The target is a Dps family protein from Peptoniphilus senegalensis.

Target sequence: MKQIKIYLADLWAANIMLHNLHWNVVGFNFKGVHEYTEALYNELFEYSDEVAEYIRQRGEVAFGNIKEYSETTSFENLENKEISCNDAVIKILEIIKFLNNSAKEIADSSDDFLLSNIMEDQMTNYIKQIWFMESMLANTNK

Starting antibody Fv, with heavy (HC) and light (LC) chains each numbered sequentially: VH: EVQLQESGAELVRPGTSVKMSCKAAGYTFTFYEMGWVKQRPGHGLEWIGDIKIANGKTNYNEKFKGKATLTADTSSSTAYMQLSSLTSEDSALYYCARVKVYSGFSLDYWGQGTLVTVSA VL: DIVMTQSPASLSASVGETVTITCRASENIDKELTWYQQKQGKSPQLLVYNANRLAEGVPSRFSGSGSGTQFSLKINSLQPEDFGSYYCQHTDIPPYTFGTGTKLEIK

Predicted starting complex, target first:
Amino acid sequence: MKQIKIYLADLWAANIMLHNLHWNVVGFNFKGVHEYTEALYNELFEYSDEVAEYIRQRGEVAFGNIKEYSETTSFENLENKEISCNDAVIKILEIIKFLNNSAKEIADSSDDFLLSNIMEDQMTNYIKQIWFMESMLANTNK
Amino acid sequence: EVQLQESGAELVRPGTSVKMSCKAAGYTFTFYEMGWVKQRPGHGLEWIGDIKIANGKTNYNEKFKGKATLTADTSSSTAYMQLSSLTSEDSALYYCARVKVYSGFSLDYWGQGTLVTVSA
Amino acid sequence: DIVMTQSPASLSASVGETVTITCRASENIDKELTWYQQKQGKSPQLLVYNANRLAEGVPSRFSGSGSGTQFSLKINSLQPEDFGSYYCQHTDIPPYTFGTGTKLEIK
């Protein structure tokens, strides 16, 4: 249960980071990255609800306040500044890779099939998004 | 691949301080906590403390409060431990080790250790 | 502090044998127990976390079991590379204390 609470905090912190990037990206690929970050943070919002409701379904109180999230999350705050589309995608890729690994660890350490199924469903999307972002970044030095 | 490279052996005098480093590579440094462990023959392994790299928050074994100070430099991906007021009981091998994601306080990758020798 | 007691302190065995090392916690730690292997002159390496989960790259001949206060590490069909020292550690509440260690020697 401790691991799931960290993951919930990470989902909310990542959501805030994606909004920051959504608002502050600049560059030729703005529209694509702006819309992509929106799609991602909407998905992470749904995941946070699934995780919090799982905690409730197991008879525990779901925590949901900014202070606890900021103290619990693995992620650091992003600066409030303009960021290139390429640098934004690089940062998002780091976040999603970490979330994917986190979901894998929770699934691997759980004896509860419900939790494992939730994590594996989220991982399916994370793996797809990693492929998308790695493809977006391919040959960016040219 | 994850690598933790610790600084070289230290030969130091009682009453002084020493600061050792642990340079991380192969992963996003700021997403993980770093633990520190003391190993001395006849005393086994002892948890010293850990630092959450993202916010600098530390957690110390009470035995090492005032002895050890944990810090990190995110720009160089390097964690540090300073030992103060050294005595012969501080002579040991000191490891940095990364806390495994969502495994409690399990340490999945270890540095090679920094040997500290305190002698008069 | 939670005291972690390992037994045996040392153990001699031959390649191909099966051995079991035990770890006892002075308080209930649920499944918050970790096993490390330390070969002579090397850093410890993670073997098992959460009592029974193998770390990445660890051979399936290793297995962890137990919950509460009694835990075991079992090594089936010992290989030459398995000789060394083994430590348990609880990860429940600080301080995260280690067991006293078990030295596994070749017979």
């Amino acid at each position: 249960m401790k691991q799931i609470k960290i993951y919930l905090a990470d989902l909310w912190a990542a959501n805030i980071m994606l909004h920051n990037l959504h608002w502050n990206v600049v560059g030729f690929n703005f529209k694509g990255v702006h819309e992509y970050t929106e799609a991602l943070y909407n998905e992470l919002f749904e995941y946070s609800d699934e995780v919090a409701e799982y905690i409730r379904q197991r008879g525990e109180v779901a925590f949901g306040n900014i202070k606890e999230y900021s103290e619990t999350t693995s992620f650091e705050n992003l600066e409030n500044k303009e960021i290139s589309c390429n640098d934004a995608v690089i940062k998002i890729l780091e976040i999603i890779k970490f979330l994917n690994n986190s979901a894998k660890e929770i699934a691997d350490s759980s004896d509860d099939f419900l939790l494992s199924n939730i994590m594996e469903d989220q991982m399916t999307n994370y793996i797809k998004q990693i492929w998308f972002m790695e493809s977006m970044l391919a040959n960016t030095n040219k | 691949e994850v690598q933790l490279q610790e600084s070289g052996a230290e030969l130091v005098r009682p009453g002084t301080s020493v600061k050792m480093s642990c340079k991380a590579a192969g992963y996003t440094f700021t997403f993980y906590e770093m633990g520190w462990v003391k190993q001395r023959p006849g005393h086994g392994l002892e948890w010293i403390g850990d630092i959450k790299i993202a916010n600098g928050k530390t957690n110390y074994n009470e035995k090492f409060k005032g002895k050890a100070t944990l810090t990190a430099d995110t720009s160089s991906s390097t964690a540090y431990m300073q030992l103060s007021s050294l005595t012969s009981e501080d002579s040991a091998l000191y490891y940095c080790a990364r806390v495994k994601v969502y495994s409690g306080f399990s340490l999945d990758y270890w540095g090679q250790g920094t040997l500290v020798t305190v002698s008069a | 502090d939670i005291v972690m007691t390992q037994s045996p302190a040392s153990l001699s065995a031959s390649v191909g044998e099966t051995v079991t090392i035990t770890c006892r916690a002075s308080e209930n730690i649920d499944k918050e127990l970790t096993w490390y292997q330390q070969k002579q002159g090397k850093s410890p390496q993670l073997l098992v976390y959460n009592a029974n989960r193998l770390a990445e790259g660890v051979p399936s001949r290793f297995s962890g079991s137990g919950s509460g206060t009694q835990f075991s590490l079992k090594i089936n069909s010992l290989q030459p590379e398995d000789f060394g020292s083994y430590y348990c550690q609880h990860t429940d509440i600080p301080p995260y204390t280690f067991g006293t260690g078990t030295k596994l020697e070749i017979k």

All structures and changes in binding described here come from prediction, not measurement.

The first variant, HC F31I + HC K52E + LC R53E + LC D92E, ranks worse than the starting design. It cannot be placed reliably on the target. Originally, HC Phe31 rests against target Phe75, Glu94, Ile95 and Phe98, while HC Lys52 and LC Arg53 hydrogen bond to the target backbone at Glu71 to Thr73 and at Asp108, respectively. LC Asp92 makes no stable contact. Losing an aromatic ring and reversing charges beside acidic residues could both be costly, but the effects cannot be separated.

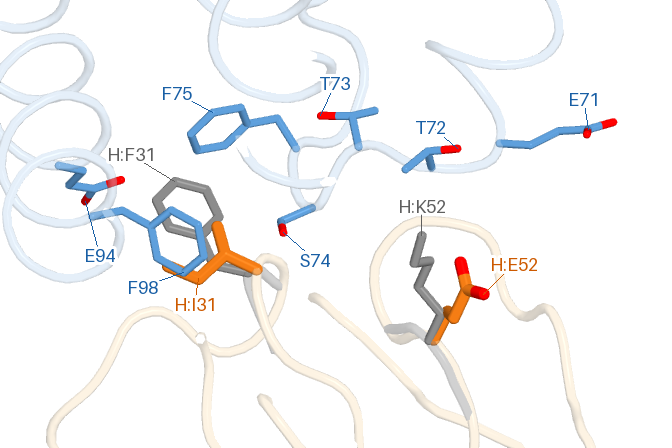
HC F31I + HC K52E overlaid on the earlier pose near target Glu71 to Phe75, Glu94 and Phe98, with old side chains gray, new ones orange and target residues blue. Each close-up shows one of several predicted models, with close polar atoms joined by dashes; some don't hold up in repeat predictions, and the text doesn't count them.

HC N55D is predicted to weaken binding. Asn55, in CDR-H2, grazes target Ser70 and Glu71, and with aspartate there the pose becomes uncertain. Repulsion from Glu71 is a plausible cause.

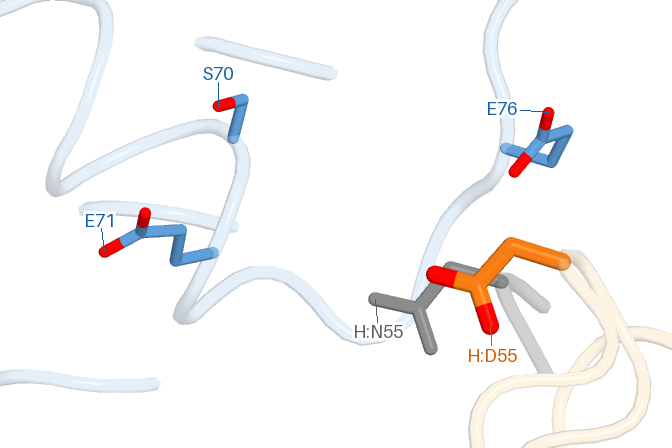
HC N55D with target Ser70, Glu71 and Glu76.

HC V101L also ranks worse than the starting design. Val101, in CDR-H3, lies against target Phe98, whereas the leucine variant has no dependable placement. The site may lack room for a longer side chain.

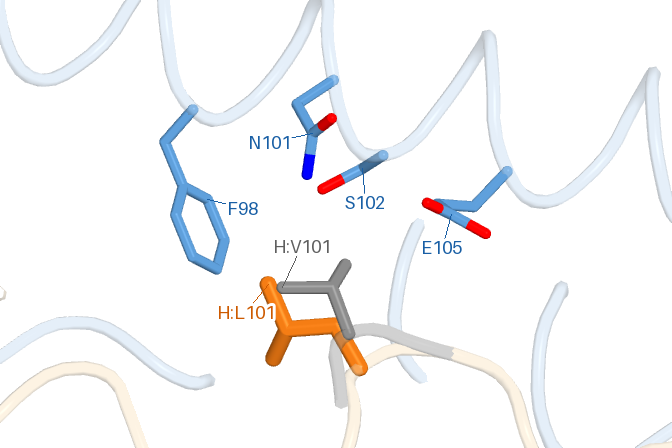
HC V101L with target Phe98, Asn101, Ser102 and Glu105.

HC T28I + HC V101S ranks better and becomes the best design so far. In CDR-H1, the larger Ile28 turns a marginal contact with target Glu94 into firm packing. Ser101 leaves target Phe98 and only brushes Gln3 and Ile6, while neighboring HC Tyr102 takes up contact with Phe98. The backbone of LC Asp92 gains a hydrogen bond to target Lys2. However, HC Lys52 loses its bonds to target Glu71 and Thr73, and LC Arg53 its packing against Asp108. Neither mutation can be credited alone.

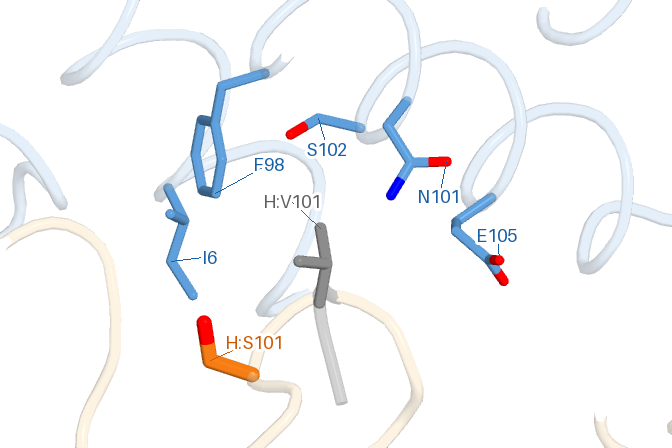
HC V101S with target Ile6, Phe98, Asn101, Ser102 and Glu105.

Restoring valine with HC S101V is predicted to weaken binding sharply. The light contacts of Ser101 with target Gln3 and Ile6 give way to an unreliable pose. Ile28 therefore appears insufficient for the preceding gain, and serine matters in this background, although its sparse contacts do not show why.

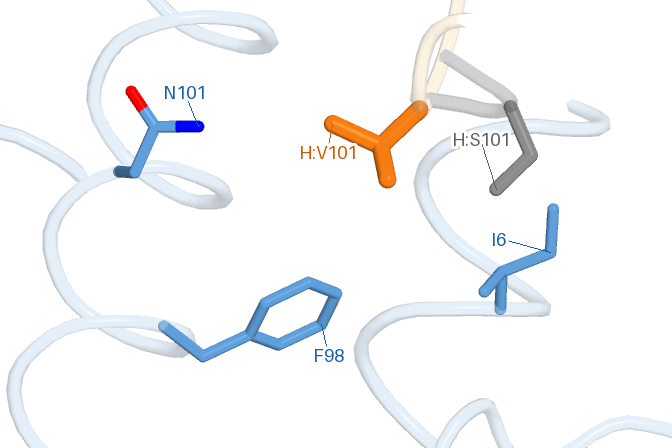
HC S101V with target Ile6, Phe98 and Asn101.

HC N55D, now made on the Ile28 and Ser101 background, ranks far worse. Asn55 still sits at the edge of target Ser70 and Glu71, and aspartate again leaves the complex poorly defined, consistent with charge repulsion.

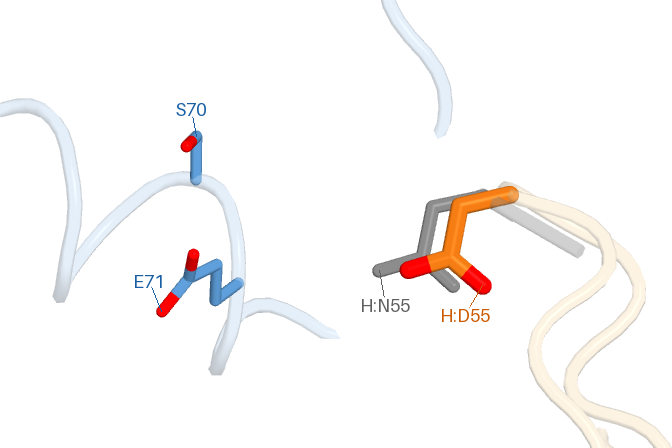
HC N55D with target Ser70 and Glu71.

For HC S103D + LC Y49H, binding is predicted to weaken greatly. Before mutation, HC Ser103 skims target Gln3 and Glu105, and the framework residue LC Tyr49 hydrogen bonds to Glu105. The variant yields no trustworthy pose. Aspartate may repel Glu105, and the shorter histidine may fail to reach it.

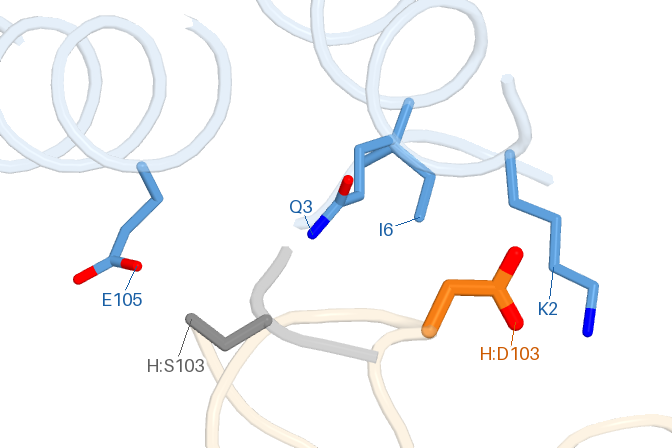
HC S103D overlaid on the earlier pose, with target Lys2, Gln3, Ile6 and Glu105.

HC I28V + HC Y102D ranks far worse than the best design so far. Ile28 contacts target Glu94, and Tyr102 lies among target Gln3, Phe98, Ser102 and Glu105, with its backbone bonded to Gln3. The new contacts cannot be established. Replacing a large ring with a small acid in this partly hydrophobic site is the likelier cause, though the shorter Val28 may contribute.

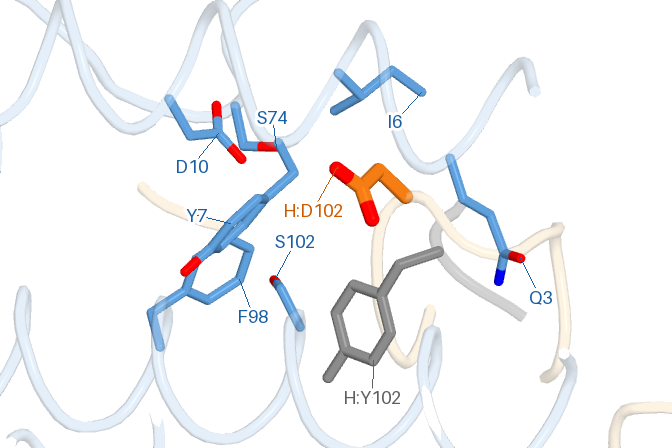
HC Y102D with target Gln3, Ile6, Tyr7, Asp10, Phe98 and Ser102.

HC N55D + HC S103G is predicted to weaken binding substantially. Both original residues are peripheral, Asn55 near target Ser70 and Glu71 and Ser103 near Gln3 and Glu105, yet the variant has no well-defined pose. Because N55D alone already ranks far worse, the effect of glycine remains unknown.

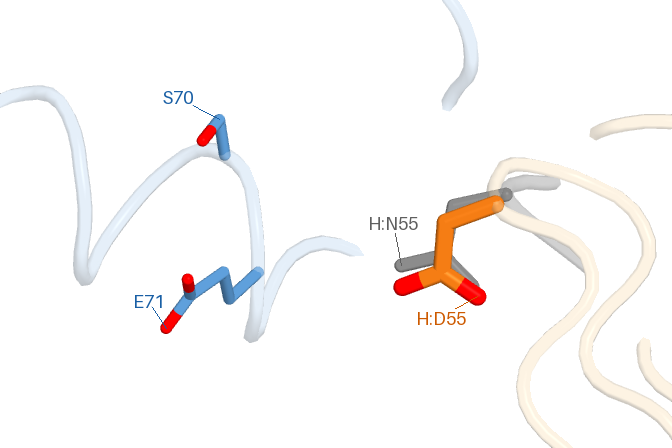
HC N55D with target Ser70 and Glu71.

HC Y102F + LC D92E ranks far worse. Its position on the target is uncertain. Phenylalanine keeps the ring of HC Tyr102 but lacks the hydroxyl, which can hydrogen bond to target Asp10 and Ser102, as in the starting design. LC Asp92 engages target Lys2 through its backbone, which a longer side chain might displace. Either mutation could be responsible.

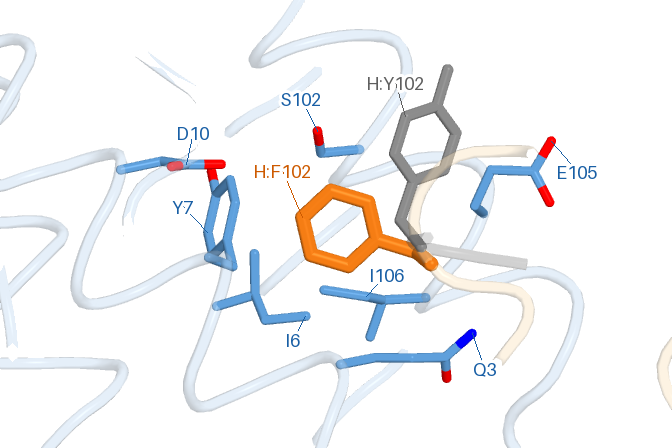
HC Y102F with target Gln3, Ile6, Tyr7, Asp10, Ser102, Glu105 and Ile106.

With HC A54V, predicted binding weakens markedly. Ala54, in CDR-H2, sits against Glu76 in a target loop, and no reliable complex emerges with valine. Its branched side chain is probably too bulky for this close approach.

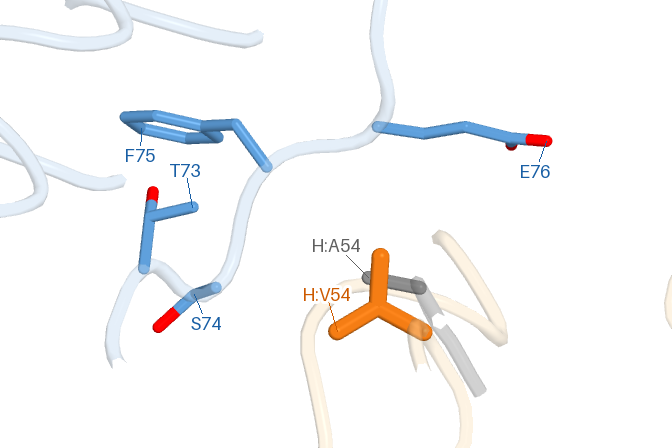
HC A54V with target Thr73, Ser74, Phe75 and Glu76.

LC E32D is predicted to strengthen binding and is carried forward. This CDR-L1 position forms a salt bridge with target Lys2 both before and after mutation, and HC Phe105 now also contacts Lys2. The shorter acid may hold the lysine where the ring can reach it.

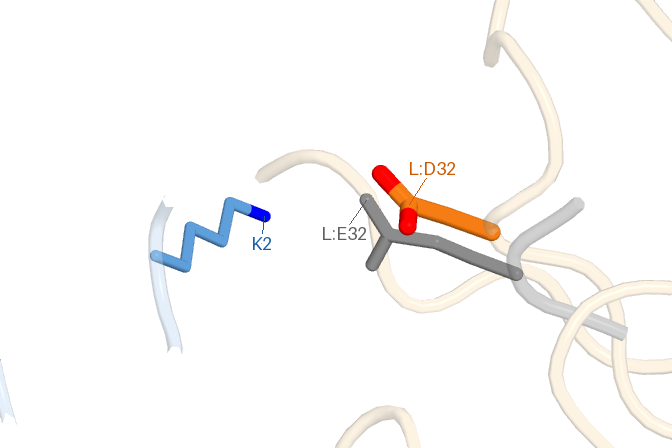
LC E32D with target Lys2.

HC A54S + HC K100A + HC S101V + HC S106A ranks better and becomes the best design so far. Ser54, still small, preserves the contact with target Glu76. Val101 keeps the backbone hydrogen bond that Ser101 by now makes to target Gln3 and adds hydrophobic contact with Ile6. Ala100 gives up the lysine's salt bridge to target Glu105, HC Lys57 loses its bridge to Glu71, and HC position 106 has no stable contact either way. Since S101V alone ranked far worse earlier, its effect seems to depend on the surrounding residues, and no single mutation can be assigned the gain.

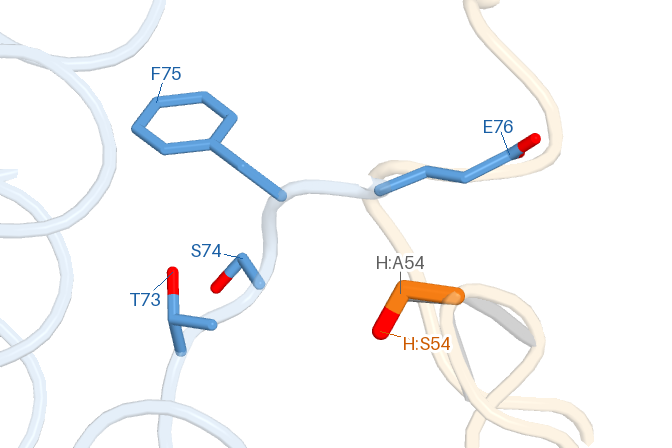
HC A54S with target Thr73, Ser74, Phe75 and Glu76.

LC Y49K is predicted to strengthen binding further and is retained. Lysine replaces the tyrosine's hydrogen bond to target Glu105 with a salt bridge. HC Ser103 gains a hydrogen bond to the same glutamate, while LC Arg53 gains a salt bridge to it and settles against target Ser109. Hydrogen bonds from LC Asn50 to target Ser109 and from LC Arg53 to the Asp108 backbone are lost. The added positive charge likely suits this acidic patch, which HC Lys100 previously engaged.

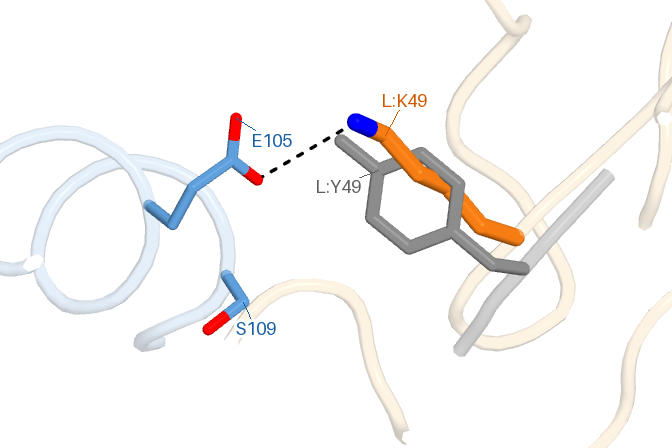
LC Y49K with target Glu105 and Ser109.

The best design overall carries HC T28I + HC A54S + HC K100A + HC S106A + LC E32D + LC Y49K, with HC position 101 back at valine. It ranks far better than the starting design, and its interface is predicted with confidence.

Final sequence: VH: EVQLQESGAELVRPGTSVKMSCKAAGYIFTFYEMGWVKQRPGHGLEWIGDIKISNGKTNYNEKFKGKATLTADTSSSTAYMQLSSLTSEDSALYYCARVAVYSGFALDYWGQGTLVTVSA VL: DIVMTQSPASLSASVGETVTITCRASENIDKDLTWYQQKQGKSPQLLVKNANRLAEGVPSRFSGSGSGTQFSLKINSLQPEDFGSYYCQHTDIPPYTFGTGTKLEIK

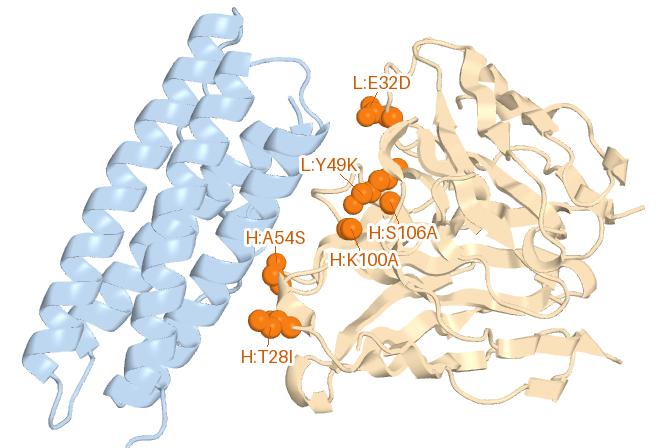
The final complex, with the target pale blue, the binder pale orange and side chains that differ from the start as orange spheres.

The predictions favor a binder that combines aromatic packing with matched charges. HC Tyr102 fills the site formed by target Gln3, Ile6, Tyr7, Phe98, Ser102, Glu105 and Ile106 and hydrogen bonds to Asp10. HC Phe31 and Tyr32 cover target Phe98, with HC Ile28 against Glu94. Basic residues at LC 31, 49 and 53 suit target Asp111, Glu105 and Asp108, and a short acid at LC 32 suits Lys2. Near the target loop, the models favor a small residue at HC 54 and retain HC Lys52 bonded to the Thr72 backbone. HC 101 accepts serine or valine depending on its context.

The predictions disfavor aspartate at HC 55, valine at HC 54 and, in the starting background, leucine at HC 101. Replacing HC Phe31 or Tyr102, or introducing acids at HC 52, HC 103, LC 53 or a longer one at LC 92, also looks unfavorable, although those mutations were examined only in combination.